Fitting a nanobody to a strand and a flexible-looking tail

An exposed protein strand poses two chemical problems at once: its backbone needs hydrogen-bond partners, and its greasy side chains need cover from water. This site, on an endoflagellar protein from an unclassified Acidobacteriota bacterium, combined such strands with acidic residues and a tryptophan-bearing tail.

The target: MIVVKKINGQEIVVNCELIETIEFTPHAVMCLTTGEKLIVDETRNDLLKKIIDYKRTIHQRPEAMGWI

The starting nanobody: QVQLVETGGGLVQAGGSLRLSCAASGNISSISILGWFRQAPGKQRELVAAIDTRLTAEYADSVKGRFTISRDNTKGSVYLQMNSLKPEDTAVYYCAALVPIRPGLYDLYWGRGTQVTVSS

Folding the sequences together gives this model.
Amino acid sequence: MIVVKKINGQEIVVNCELIETIEFTPHAVMCLTTGEKLIVDETRNDLLKKIIDYKRTIHQRPEAMGWI
Amino acid sequence: QVQLVETGGGLVQAGGSLRLSCAASGNISSISILGWFRQAPGKQRELVAAIDTRLTAEYADSVKGRFTISRDNTKGSVYLQMNSLKPEDTAVYYCAALVPIRPGLYDLYWGRGTQVTVSS
């Protein structure tokens, strides 16, 4: 799971396994497998770092859920 | 909708122990996950430990075996027992609550944080 900042300034937690696509127009738009779209106030580099760090954690500890 | 207040921070010598407490108020029955994050100067906020309503806990690798998270579902409180403290544990510790919105999405609530300083 990762913490992201919505465009309105509020923070939410997103399960990375639900992220289908990310578009930058100009803000990051996360399209989830549920069909939901989230507009997040994250730079490309910050968002990619969060996702890569999550996937590294899950790869190194296959039993970990990233967060409970 | 949820308010969190941390207590128990302070100054401690390396090898010492501290116990952090967090009291939740407001709509506490909606909280699925309670946890602790920390932020050291110049670093990003990182997960320390999290615990669900079934008392299943997850820990960051850097604190496994030294820290223990616990939760009192009746009081709506969460605790962090920190043993064998090291200078690198120095940070502001934040209580966090996750409230489900939809599958895979949570609202995140923060406490104001409590300073933990570990001297050598």

Residues are numbered sequentially along each chain, without an antibody numbering scheme. All structures and outcomes here were computed, and none was measured in an experiment.

At the start, the nanobody's CDR3 loop lay along the target's strands, while CDR2 and the framework gathered around the target's Trp67 and Ile68. Each mutant was compared with its parent, the best design up to that point.

The first mutant, Y106D in CDR3, was far less likely to bind, by the model. The binder's Tyr106 had covered the target's Met1 and Val13 and made a backbone hydrogen bond with Val13. With aspartate, no reliable pose emerged, perhaps because a small charged group makes poor cover for a greasy patch.

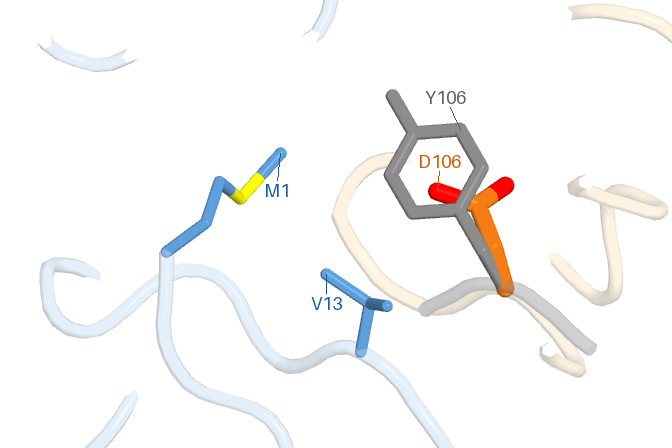
Y106D beside the target's Met1 and Val13, with the old side chain gray, the new one orange and target residues blue. In every panel, a dashed line is a polar contact in that particular model; the discussion ignores those that don't recur across predictions.

Pairing P103I with Y106K also sharply lowered the predicted chance of binding. The binder's Pro103 had only grazed the target's Leu18. Losing proline's rigidity or trading the tyrosine ring for a charge could each explain the uncertain placement.

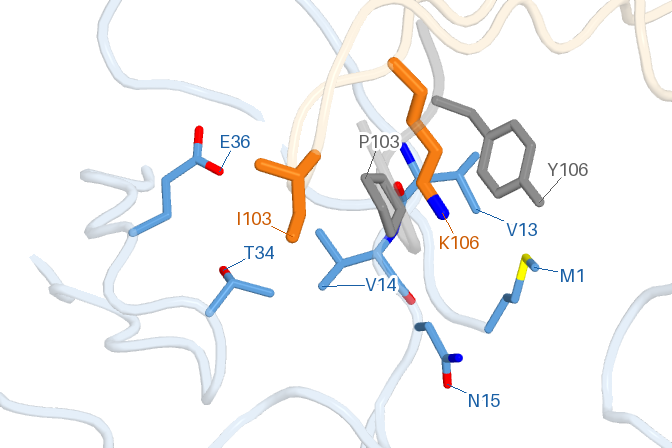
P103I and Y106K overlaid on the parent's pose, near the target's Met1, Val13 and Asn15.

L98F, at the base of CDR3, made binding much less likely in the model, which found no convincing complex. The binder's Leu98 had touched both Val13 and Trp67 of the target, bridging strand and tail. Phenylalanine is also hydrophobic, so its bulk or flat shape was the likelier problem.

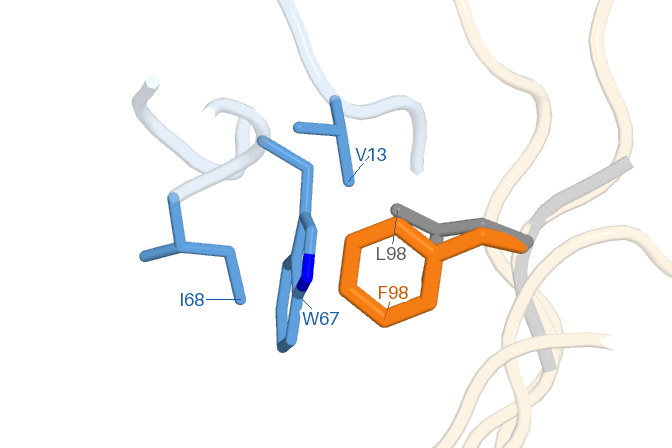
L98F with the target's Val13, Trp67 and Ile68.

With Y106M, the modelled prospect of binding again fell steeply. Methionine could in principle cover the target's Met1 and Val13, yet the nanobody had no dependable pose. Greasiness alone apparently could not replace a broad, rigid ring.

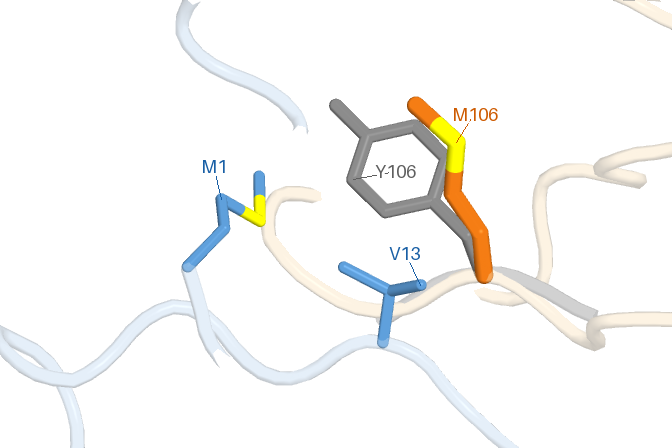
Y106M next to the target's Met1 and Val13.

T56S in CDR2 left predicted binding about where it was. Threonine had no consistent target contact, and serine merely brushed the target's Ile68. The binder's Glu58 gained a hydrogen bond to the backbone of the target's Gly66, without clear benefit, and the parent stayed.

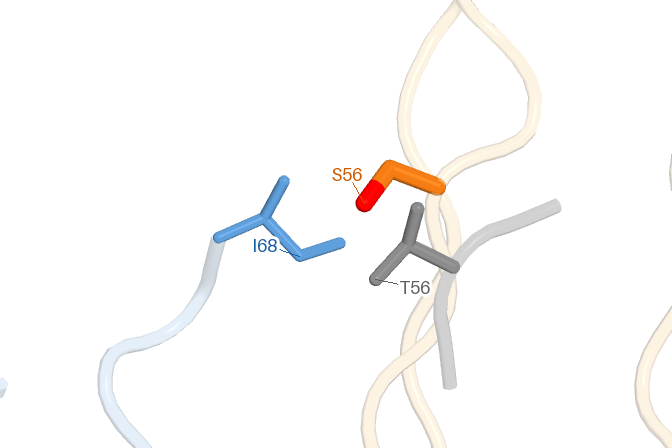
T56S near the target's Ile68.

The CDR3 double mutant L105N and L108V was far less likely to bind, by the model, and could not be placed with confidence. Leu105 had nestled against the target's Val14, Leu32 and Leu38, and Leu108 against its Val3, Glu11 and Val13. One contact turned polar and the other shrank, so neither could be singled out.

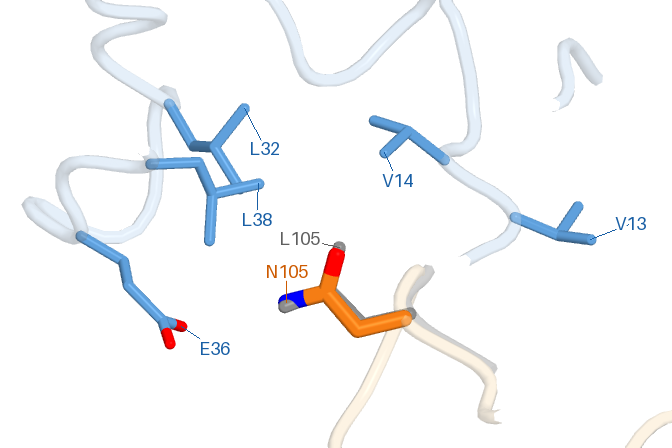
L105N on the parent's pose, among the target's Val14, Leu32 and Leu38.

Combining G104S with L105G likewise made predicted binding much less likely, leaving no settled pose. The binder's Gly104 had formed a backbone hydrogen bond with the target's Asn15. Serine may have strained that arrangement, while glycine at 105 removed a hydrophobic side chain entirely.

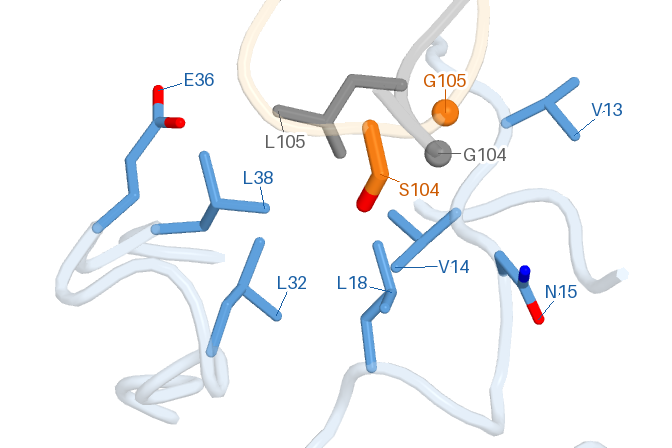
G104S and L105G superimposed on the parent's pose, with the target's Val14, Asn15 and Leu38.

L105P together with Y106R brought another large drop in the computed likelihood of binding. No trustworthy complex formed. Proline restricts the backbone, here right beside the hydrogen bond to the target's Val13, and arginine brought charge to a greasy surface.

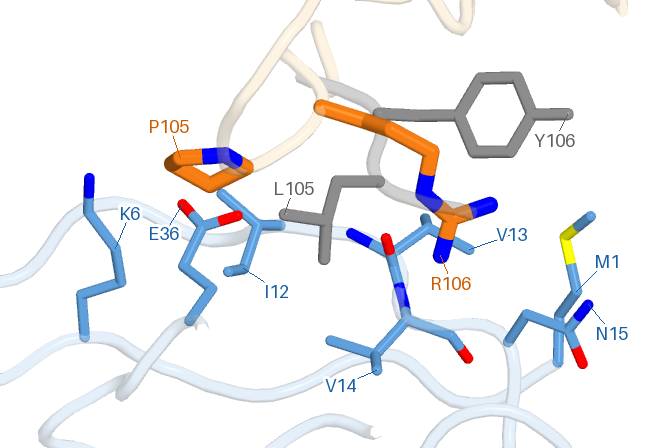
L105P and Y106R laid onto the parent's pose, by the target's Met1, Val13 and Val14.

Y106R alone was also far less likely to bind in the model, with no clear pose. The arginine was therefore damaging without the proline. Its flat but charged tip seemed a poor substitute for tyrosine over the target's Met1 and Val13.

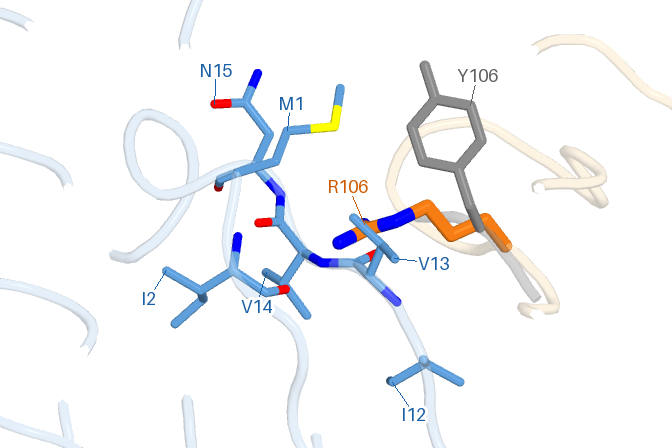
Y106R on the parent's pose, alongside the target's Met1 and Val13.

For L108Y, the model put binding much further out of reach and offered no firm placement. Leucine had fitted against the target's Val3, Glu11 and Val13, where a long aromatic side chain may simply have lacked room.

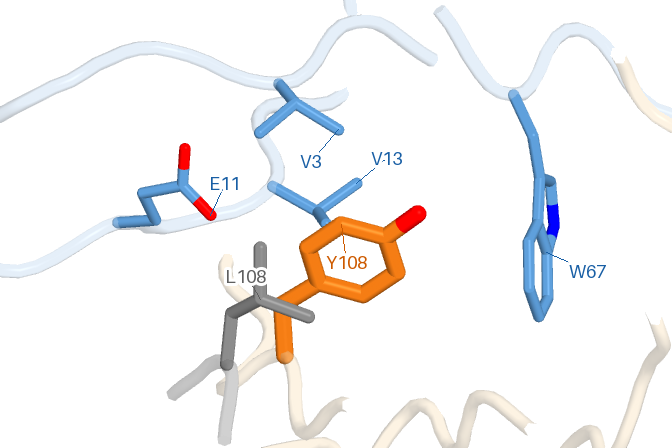
L108Y with the target's Val3, Glu11, Val13 and Trp67.

R102S in CDR3 was more likely to bind, by the model, and became the parent. Arginine had leaned on the target's Glu36 and formed a salt bridge with it; serine made a hydrogen bond instead. The binder's Leu108 also gained a backbone hydrogen bond with the target's Glu11. Exposed salt bridges often contribute little, and a smaller residue may have let the loop settle along the strand.

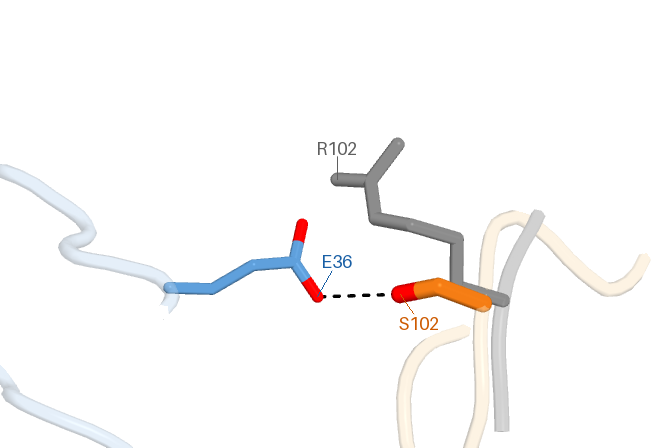
R102S opposite the target's Glu36.

Adding I33G and L98Y to this parent greatly reduced the predicted chance of binding and left the pose unresolved. The binder's Ile33, in CDR1, and Leu98 had both rested on the target's Trp67. The result echoed the earlier ring at 98, though the glycine could also have contributed.

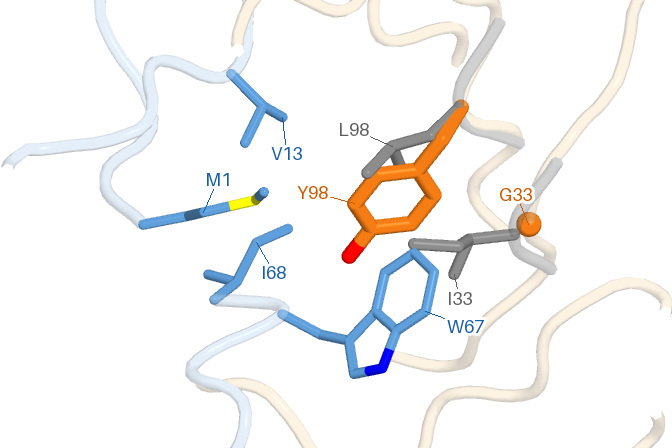
I33G and L98Y around the target's Val13, Trp67 and Ile68.

The conservative pair L98I and Y106F was less likely to bind, by the model. Both residues kept their target contacts, including the backbone bond to Val13, but the bond between the binder's Leu108 and the target's Glu11 disappeared. Phenylalanine's retention of a pose fitted the idea that 106 needed a ring. Which mutation caused the decline remained unclear.

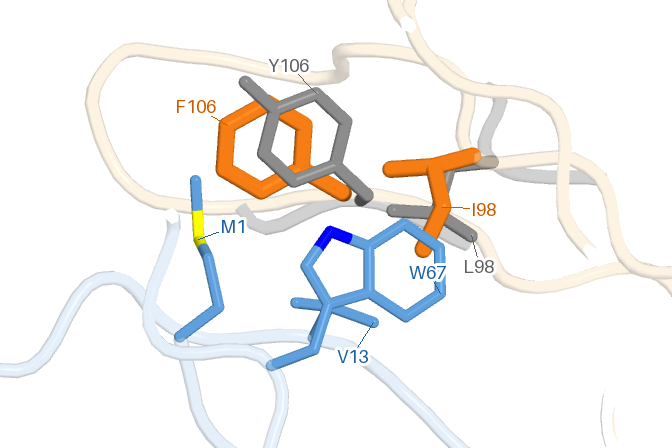
L98I and Y106F against the target's Met1, Val13 and Trp67.

D52M in CDR2 made no real difference to predicted binding and was not kept. Aspartate had lacked a stable target contact, and methionine only skimmed the target's Met65, probably burying too little surface to matter.

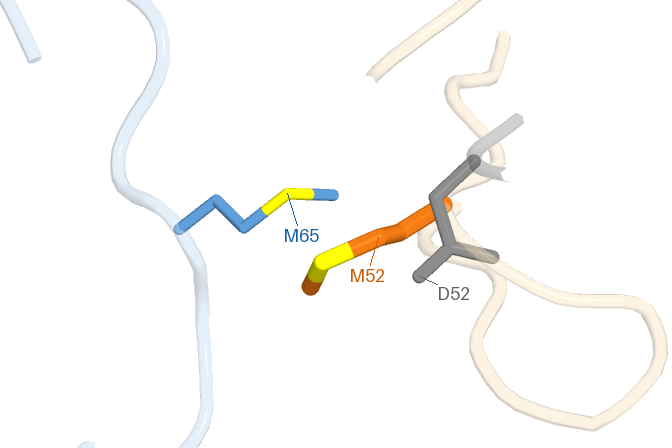
D52M near the target's Met65.

With E58D and Y106Q, binding became far less likely in the model, and no credible pose remained. Glu58 in CDR2 had lain against the target's Met65 and Trp67, hydrogen bonding to the Met65 backbone. Aspartate may have fallen short, but losing the ring at 106 could have been enough.

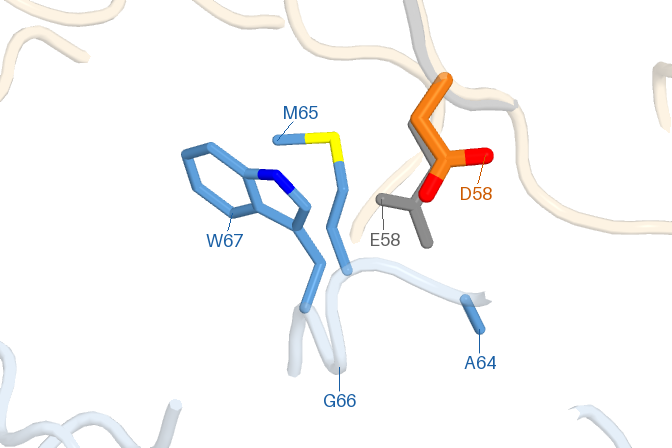
E58D overlaid on the parent's pose, beside the target's Met65, Gly66 and Trp67.

D107N with L108I raised the modelled likelihood of binding, and both CDR3 mutations were carried forward. Aspartate had lightly touched the target's Glu11 and Ile12; asparagine grazed only Ile12. Isoleucine kept leucine's packing partners, though without the backbone bond to Glu11. Removing a negative charge near Glu11 may have helped, as may isoleucine's preference for strands, but the two were not tested separately.

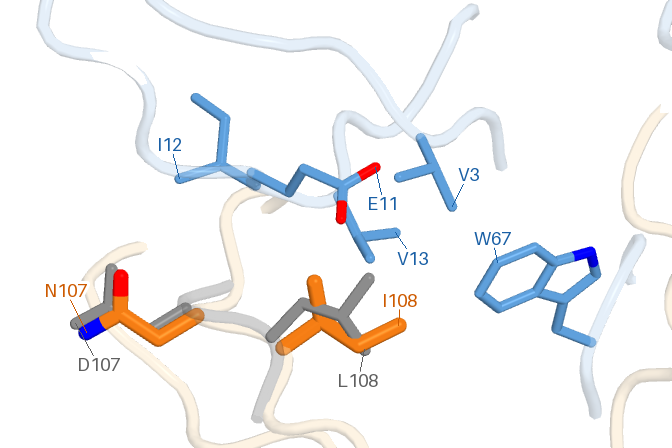
D107N and L108I along the target's Val3, Glu11, Ile12 and Val13.

L105V was more likely to bind, by the model, and joined the parent. Leucine had reached the target's Val14, Leu32 and Leu38, whereas valine packed only against Leu38. The contacts did not explain the gain. Possibly a compact, branched side chain suited the extended backbone while remaining hydrophobic.

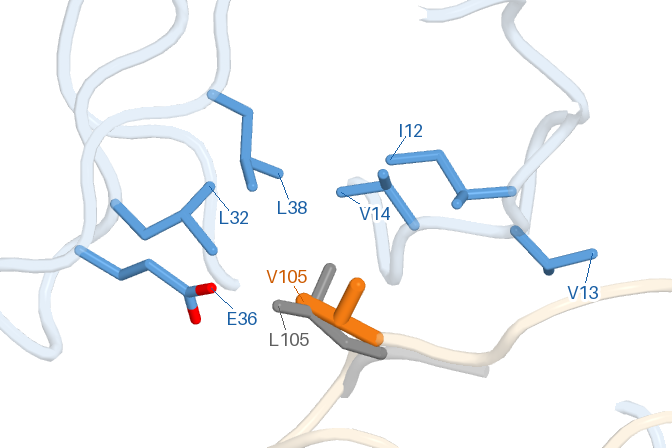
L105V facing the target's Val14, Leu32 and Leu38.

G104E cut the predicted chance of binding drastically, and the nanobody lost its defined position. Glycine had held its backbone against the target's Asn15. Together with the earlier serine mutant, this suggested little room for a side chain, or a backbone bend that favored glycine.

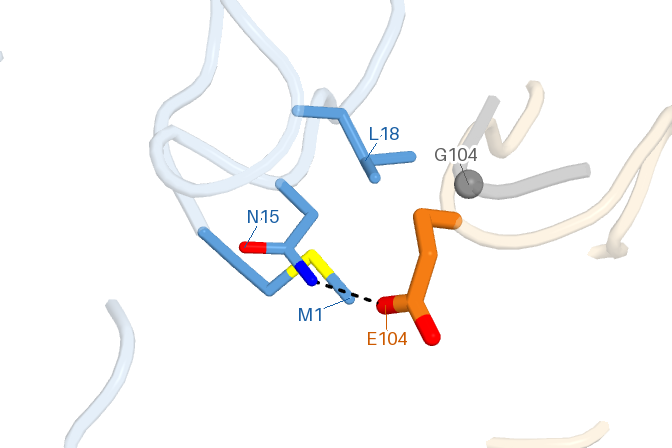
G104E near the target's Met1, Asn15 and Leu18.

I33T in CDR1 was about as likely to bind as its parent, by the model, and was set aside. In this parent, isoleucine made only glancing contact with the target's Trp67, and threonine did the same, so there was apparently little packing to lose.

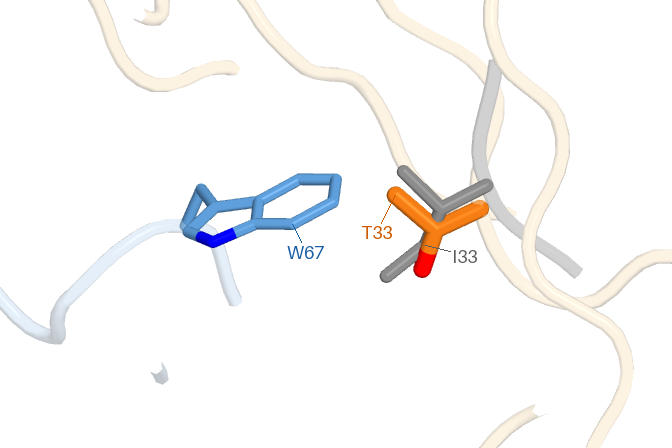
I33T beside the target's Trp67.

The best design overall carried R102S, L105V, D107N and L108I, all in CDR3. It had a confidently predicted interface and was far more likely to bind than the starting nanobody, by the model.

Its sequence: QVQLVETGGGLVQAGGSLRLSCAASGNISSISILGWFRQAPGKQRELVAAIDTRLTAEYADSVKGRFTISRDNTKGSVYLQMNSLKPEDTAVYYCAALVPISPGVYNIYWGRGTQVTVSS

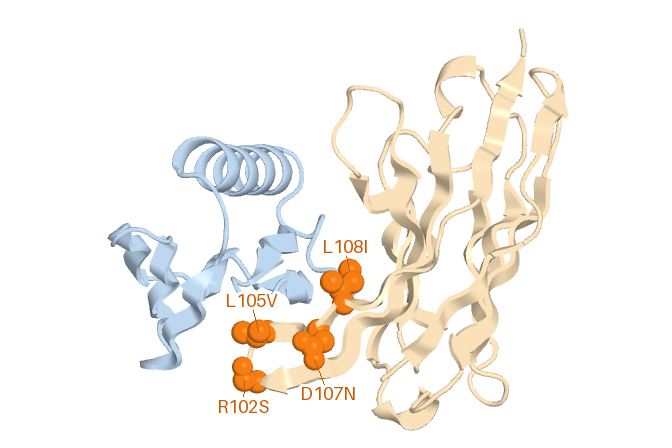
The final complex, with the target pale blue, the binder pale orange and side chains changed from the start as orange spheres.

Against this target, the predictions favored a CDR3 that paired with the exposed strand: glycine at 104 bonding to the target's Asn15, and tyrosine at 106 bonding to its Val13 while covering Met1. Around these, they favored modest aliphatic side chains, with leucine at 98 between the target's Val13 and Trp67, valine at 105 on its Leu38, and isoleucine at 108 over its Val3 and Val13. Serine at 102 was preferred to arginine opposite the target's Glu36, and neutral asparagine at 107 was favored in combination with Ile108.

The modelled interface also held the target's tail, with the binder's Phe37 and Leu47 on Trp67, its CDR2 around Ile68, and its Glu58 bonding to the tail's backbone. The binder's Asp61 paired with the target's Arg61, and its Trp110 hydrogen bonded to the target's Glu11. The substitutions tried alone at 33, 52 and 56 mattered little. The predictions argued against rings at 98 or 108, side chains at 104, and non-aromatic residues at 106, and, less directly, against giving up the aliphatic side chain at 105.